Student: A tryptophan in a loop stands out at this site, among alanines and charged side chains. The target is a thermonuclease family protein from Nocardiaceae, possibly a single domain of it, and the starting design is a 93-residue minibinder.

Target: MATTVAFLTPPSAQAYTTTATVVKVVDGDTIGVEYSDGRDDTVRILGIDTPETKHPDKAVECWGPEATAFATAELAGRVVTLSTDPTQDERDRYRRLLAVVDRDGWNYSIEAARAGAARAYIYDDNPATIYPQIQAAQQQAQAADRGLWGPPCNGAR

Starting design: RKRRRKFLEFEDREELEGVFNFFYSELTQFVREYREAKEKLDEEGIRYAERRLAESLERMKRVLANYFPELDDEDWELIRQIFEEKIEKVLKQ

Co-folded model of the target and the binder:
Amino acid sequence: MATTVAFLTPPSAQAYTTTATVVKVVDGDTIGVEYSDGRDDTVRILGIDTPETKHPDKAVECWGPEATAFATAELAGRVVTLSTDPTQDERDRYRRLLAVVDRDGWNYSIEAARAGAARAYIYDDNPATIYPQIQAAQQQAQAADRGLWGPPCNGAR
Amino acid sequence: RKRRRKFLEFEDREELEGVFNFFYSELTQFVREYREAKEKLDEEGIRYAERRLAESLERMKRVLANYFPELDDEDWELIRQIFEEKIEKVLKQ
Repeated sequence: MATTVAFLTPPSAQAYTTTATVVKVVDGDTIGVEYSDGRDDTVRILGIDTPETKHPDKAVECWGPEATAFATAELAGRVVTLSTDPTQDERDRYRRLLAVVDRDGWNYSIEAARAGAARAYIYDDNPATIYPQIQAAQQQAQAADRGLWGPPCNGAR
Repeated sequence: RKRRRKFLEFEDREELEGVFNFFYSELTQFVREYREAKEKLDEEGIRYAERRLAESLERMKRVLANYFPELDDEDWELIRQIFEEKIEKVLKQ
């Protein structure tokens, strides 16, 4: 009898892939997209965390604007592939789509980490499927003192 | 395709500083990586650094056009000249 167990388990989200155009870069880990049918969505990009820039009563974190510039340089105006991850909820509590962002085999999270524009990030001890690759890319950035790992930030938040 | 220019002015200034800091940091970092890769005979490292340096102006154009769509061809030519001069100086160092 599976009915009672179904109420005790997380919703079984079917992973899917879709395309969209990036129409806004909010910061280094959050973008606005438009689907082919004209609907908008906000995407929280899986597996990374970028320095905060938008808090009204706090100083901008070191490398925050630079991470936003990286995302803008690589994503703004582009058609991207959004892929959900079966280990993750489809949306967070702010209703943002939780997705991997890719263009032609170029994974944004991995490359942002490799450039020192983002930190590898695990939400609630539940790593996204690509987390090991993001972590490896972060280690490369750390070894080369790239971006947030080099001066002036030197890894500081 | 409407812009909220008044509300973006403060964000544009901070983001613009981030753009220039990002490209300056990218320039200096990849010149260093280029030199290290050459010293170690790391062909893939050399090609990576060269590609990122060669693409830097085009990336900067995409970012600036997103925030300042009113820049004309004369503005772009001046920006390109300044950026290429900085790249050349760094590569000679």

What kind of evidence do we have?

Tutor: All the structures are computed, and every outcome is a prediction about their interface, with nothing measured. Each variant is built on the baseline, the best design so far, and compared with it.

Student: What does R62->D do in the binder's third helix?

Tutor: It ranks lower in silico. The swap reverses a charge, but neither version has a reliable placement on the target, so contacts cannot explain the drop. The starting design remains the baseline.

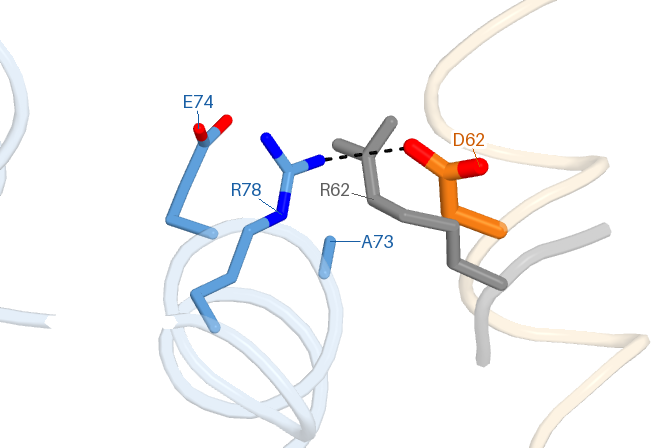
Binder swap R62->D near target A73, E74 and R78, with the old side chain gray, the new one orange and target residues blue. Here and below, any dashes link polar atoms that lie close in one sampled model; the text goes by what most predictions agree on, which may be fewer bonds.

Student: And R32->Y, in the second helix?

Tutor: This variant underperforms in silico and is dropped. An aromatic ring replaces a flexible, positive side chain, but the binder's position is still too uncertain to say why that matters.

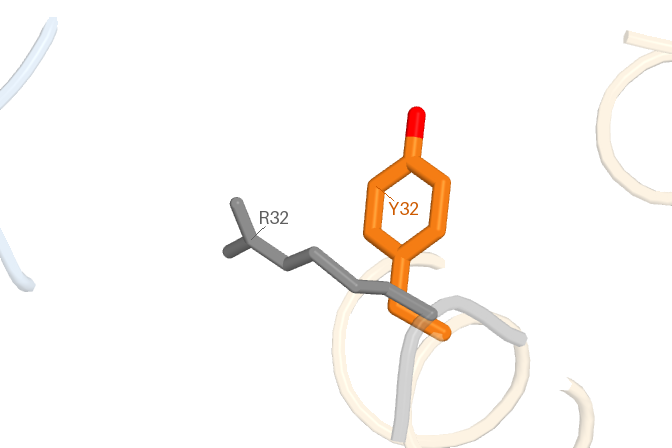
R32->Y, with the old binder laid onto the new pose and no target residue near enough to draw.

Student: What about Q29->F, on the same helix?

Tutor: Predicted binding is greatly improved. The binder now has a credible pose, with F29 resting against target A144 and R146. A phenyl ring can cover an alanine methyl and lie along an arginine side chain, which plausibly gives an anchor that the polar glutamine does not. This becomes the baseline.

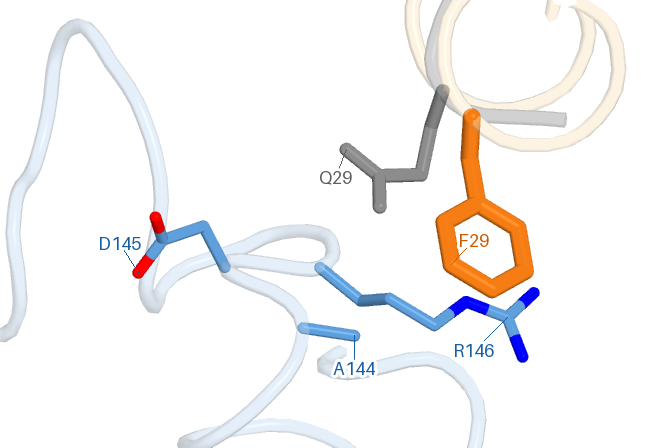
Q29->F beside target A144, D145 and R146.

Student: How does Y67->Q fare in the third helix?

Tutor: It is expected to enhance affinity, and it is kept. The tyrosine only grazes target T72, whereas the glutamine forms a hydrogen bond with it. A slimmer, flexible side chain ending in an amide seems better able to meet this threonine.

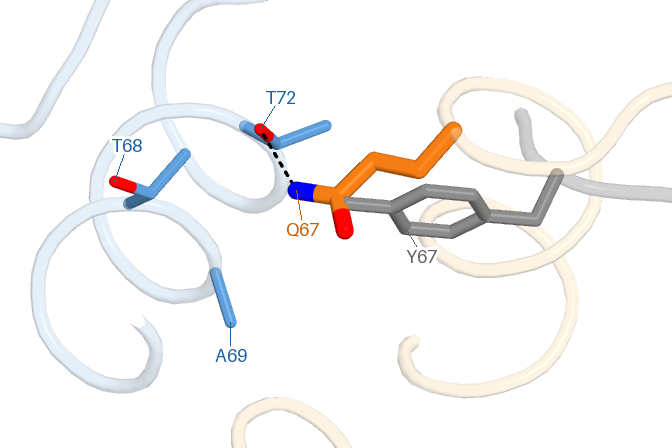
Y67->Q with target T68, A69 and T72.

Student: Suppose we make R59->K + V63->T, both in that helix.

Tutor: The pair ranks lower in silico, so the baseline stands. Lysine preserves the arginine's salt bridge to target E74. Binder V63 nestles against target A69, T72 and A73, but threonine retains only T72. Trading a methyl for a hydroxyl next to alanines may be the cost, though the two swaps are not tested separately.

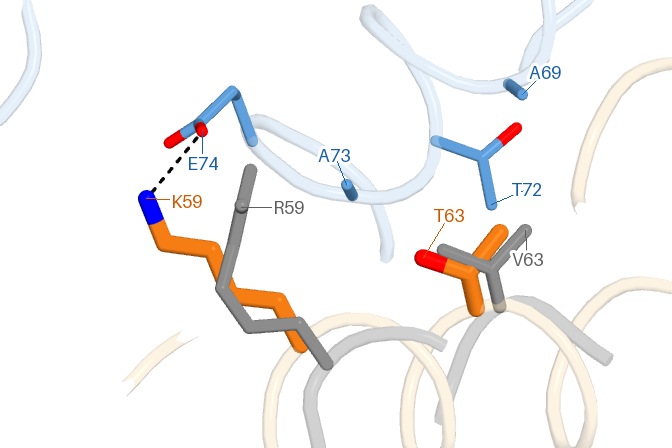
R59->K + V63->T facing target A69, T72, A73 and E74.

Student: What happens with E14->Q + F30->Y in the second helix?

Tutor: Predicted binding is essentially unchanged. Binder E14 skims target P65, while the uncharged glutamine leans on target V60. Either ring at position 30 only brushes target R146. Elsewhere, binder R52 gains a salt bridge to target E74, yet these contacts bring no net advantage, and neither swap is kept.

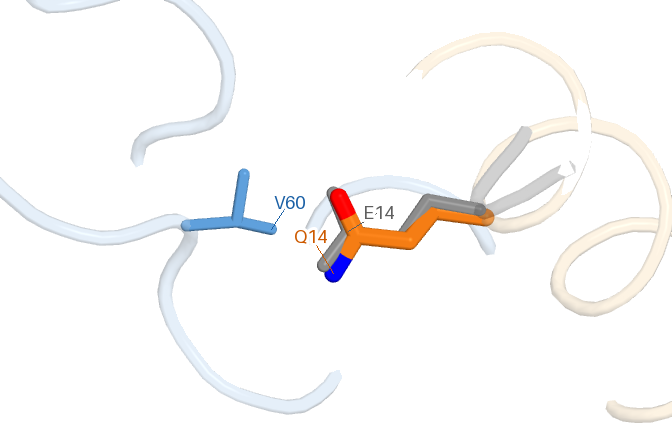
E14->Q next to target V60.

Student: And N66->W, in the third helix?

Tutor: It outperforms the baseline in silico and replaces it. The asparagine lies against target T72 alone. Tryptophan keeps that contact and spreads onto target V23, A76 and G77. Alanine and glycine leave room for a broad ring, so the gain probably comes from burying more nonpolar surface.

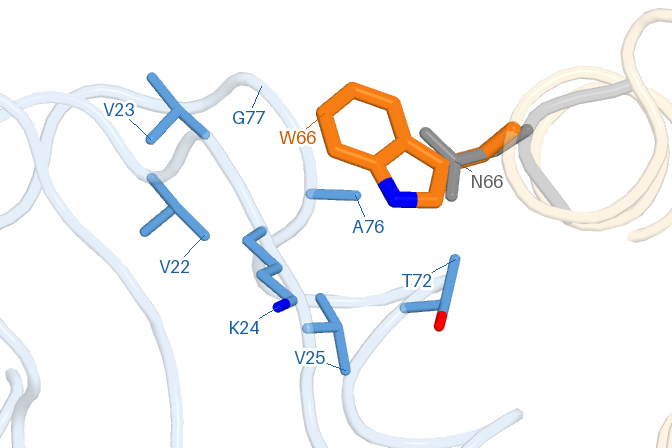
N66->W among target V22, V23, K24, V25, T72, A76 and G77.

Student: What does F29->L + Q67->L do?

Tutor: Predicted binding is sharply reduced, and both swaps are discarded. F29 sits against target R146, which leucine hardly reaches. Leucine at 67 cannot make the glutamine's hydrogen bond to target T72 and has no lasting contact at all. Binder E26 also loses its salt bridge to R146. We cannot divide the blame, but hydrophobicity alone seems a poor substitute for a flat ring and a polar partner.

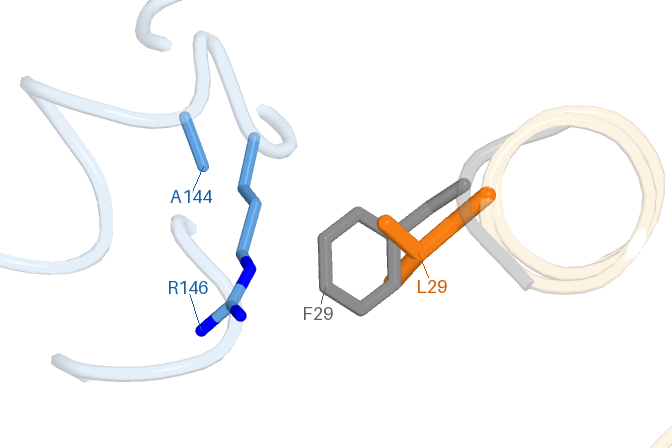
F29->L opposite target A144 and R146.

Student: How about V63->Y?

Tutor: It ranks far lower in silico, so valine stays. In this baseline, binder V63 fits against target T72 and A73. Tyrosine contacts A69 and T72 instead, and binder Q67 loses its hydrogen bond to T72. The ring is probably too bulky where the helices meet, and disturbs the neighboring fit.

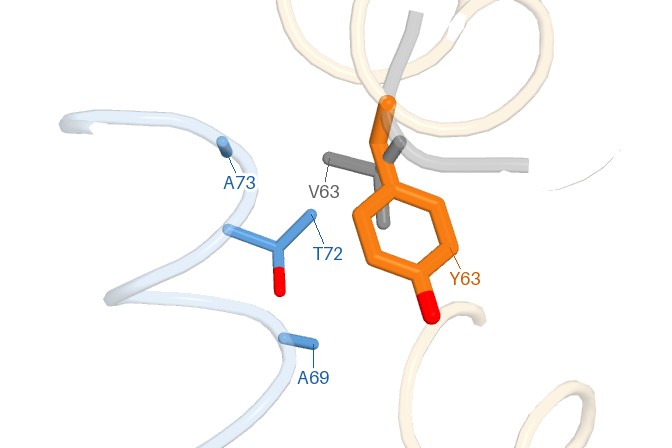
V63->Y against target A69, T72 and A73.

Student: What of L27->Y + V90->I, in the second and fourth helices?

Tutor: Together they are expected to enhance affinity, and both join the baseline. Neither position touches the target consistently, before or after, so the contacts leave the gain unexplained. The larger side chains might alter the binder's own packing, but that is a guess, and neither can be credited alone.

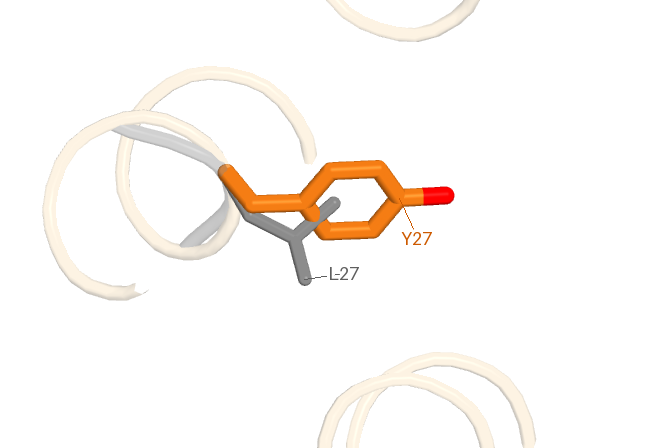
L27->Y, with no target residue close enough to be shown.

Student: What does F22->Y do in the second helix?

Tutor: Predicted binding stays about level, and the swap is not adopted. Both rings lie across target E66, A69 and F70. The shared aromatic face appears to supply the packing, with the hydroxyl tolerated but adding little.

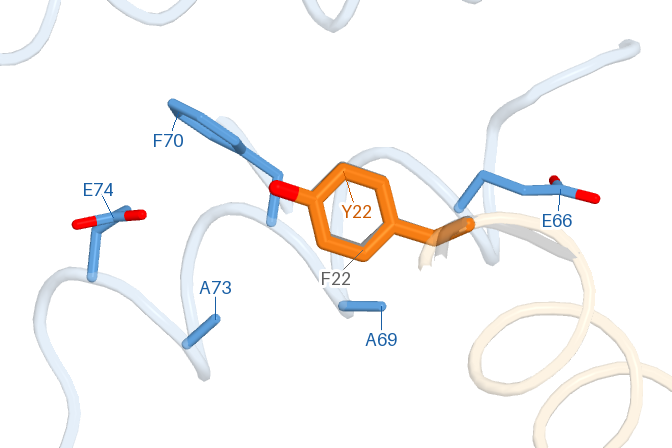
F22->Y with target E66, A69, F70, A73 and E74.

Student: And E14->A + E15->L?

Tutor: The variant ranks about the same in silico, leaving the baseline in place. Binder E14 only skims target V60 and P65, and alanine keeps a faint touch on P65. At position 15, leucine rests on P65 just as glutamate does. Proline's ring offers nonpolar surface, so the carbon portion of either side chain may suffice.

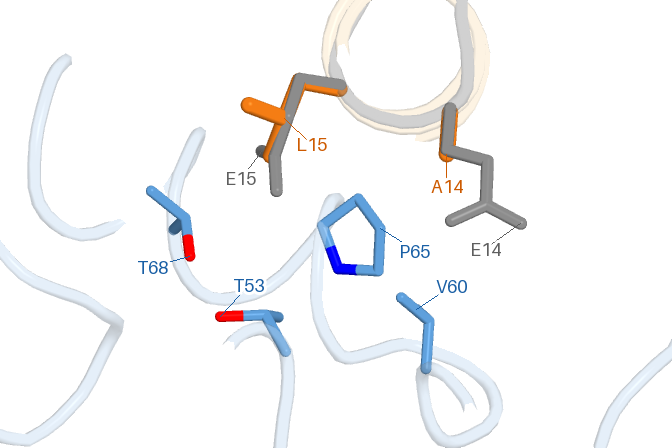
E14->A + E15->L near target T53, V60, P65 and T68.

Student: What about E15->L + F22->I?

Tutor: This pair is expected to reduce affinity greatly, and it is set aside. L15 now only grazes target P65. Isoleucine at 22 keeps target E66 and A69 but loses F70. Farther along the helix, binder S25 comes off the loop tryptophan, target W63, while binder E26 and F29 lose their salt bridge and packing with target R146.

Since E15->L is tolerated alongside E14->A, suspicion falls on F22->I, although it is never tried alone. A shorter, branched side chain may fail to seat the helix as an aromatic ring does.

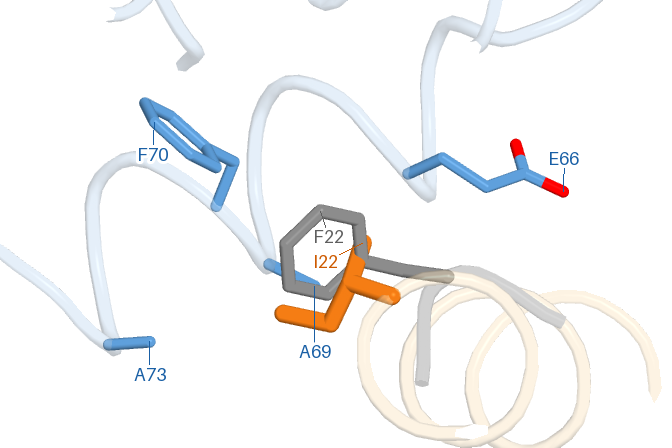
F22->I facing target E66, A69, F70 and A73.

Student: How does E14->M do?

Tutor: Predicted binding holds roughly steady, so the baseline does too. Methionine settles on target V60, which glutamate only brushes, while binder Q67 loses its packing against target T72. Variants with glutamine, alanine or methionine at 14 all come out alike, suggesting that this position contributes little.

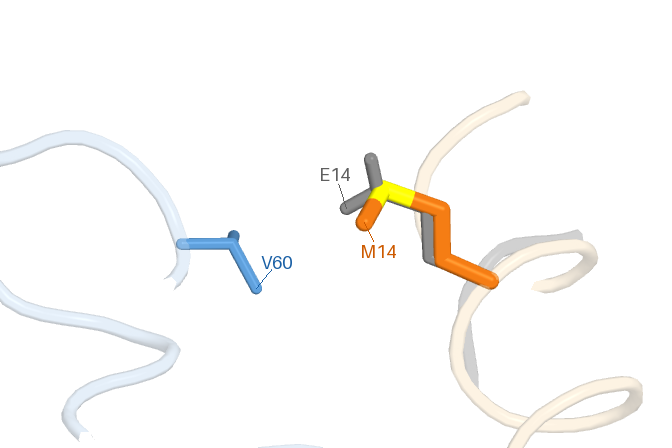
E14->M beside target V60.

Student: And R32->L?

Tutor: There is no clear change in predicted binding, and the swap is not kept. Binder R32 donates a hydrogen bond to the backbone of target A144, whereas leucine makes no lasting contact. That bond seems dispensable, perhaps because water competes for it at the interface's edge. The earlier drop with tyrosine here comes from a binder without a settled pose, so it says little about this bond.

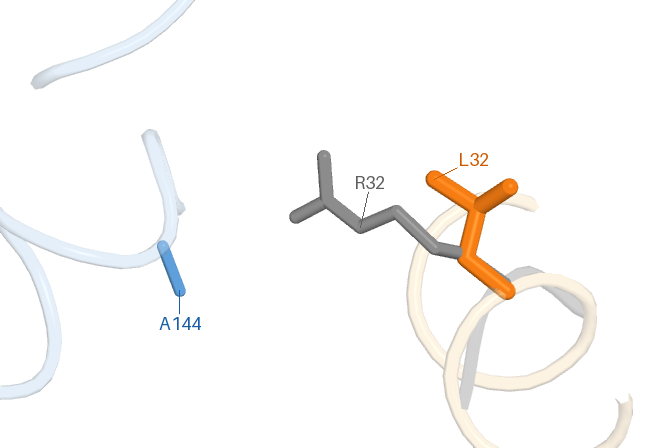
R32->L near target A144.

Student: Which design comes out best overall?

Tutor: The one carrying L27->Y + Q29->F + N66->W + Y67->Q + V90->I. It ranks far higher than the start in silico and has a confidently predicted interface, though whether it really binds is unknown.

Final design: RKRRRKFLEFEDREELEGVFNFFYSEYTFFVREYREAKEKLDEEGIRYAERRLAESLERMKRVLAWQFPELDDEDWELIRQIFEEKIEKILKQ

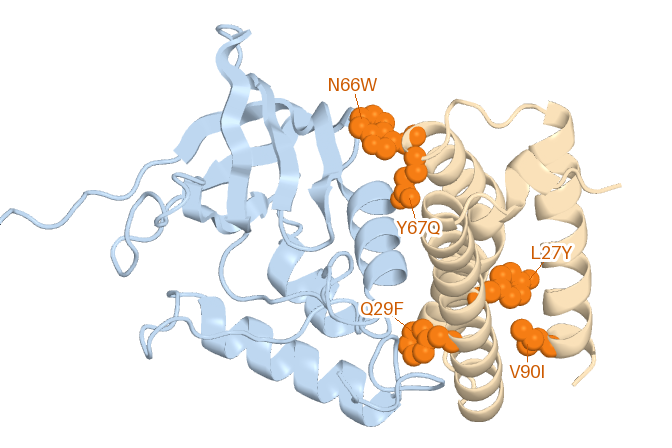
The whole final complex, with the target pale blue, the binder pale orange and the side chains that differ from the start as orange spheres.

Student: So what does this target want from a binder?

Tutor: The predictions favor an interface carried by the binder's second and third helices. On the second, they favor phenylalanine at 29 against target R146, and phenylalanine or tyrosine at 22 across target E66, A69 and F70. On the third, they favor a compact valine at 63 against target A69, T72 and A73, a broad tryptophan at 66 reaching target V23, A76 and G77, and a glutamine at 67 hydrogen bonding to T72.

Salt bridges from binder E26 to target R146 and binder R59 to target E74 support the modelled interface, though neither is tested alone. Binder positions 14, 15 and 32 look more forgiving, and Y27 with I90 helps for reasons the contacts do not reveal.

The predictions argue against a bulky ring at 63. With less certainty, because those swaps come in pairs, they also disfavor a polar side chain at 63, an aliphatic one replacing the ring at 22 or 29, and the loss of the amide at 67.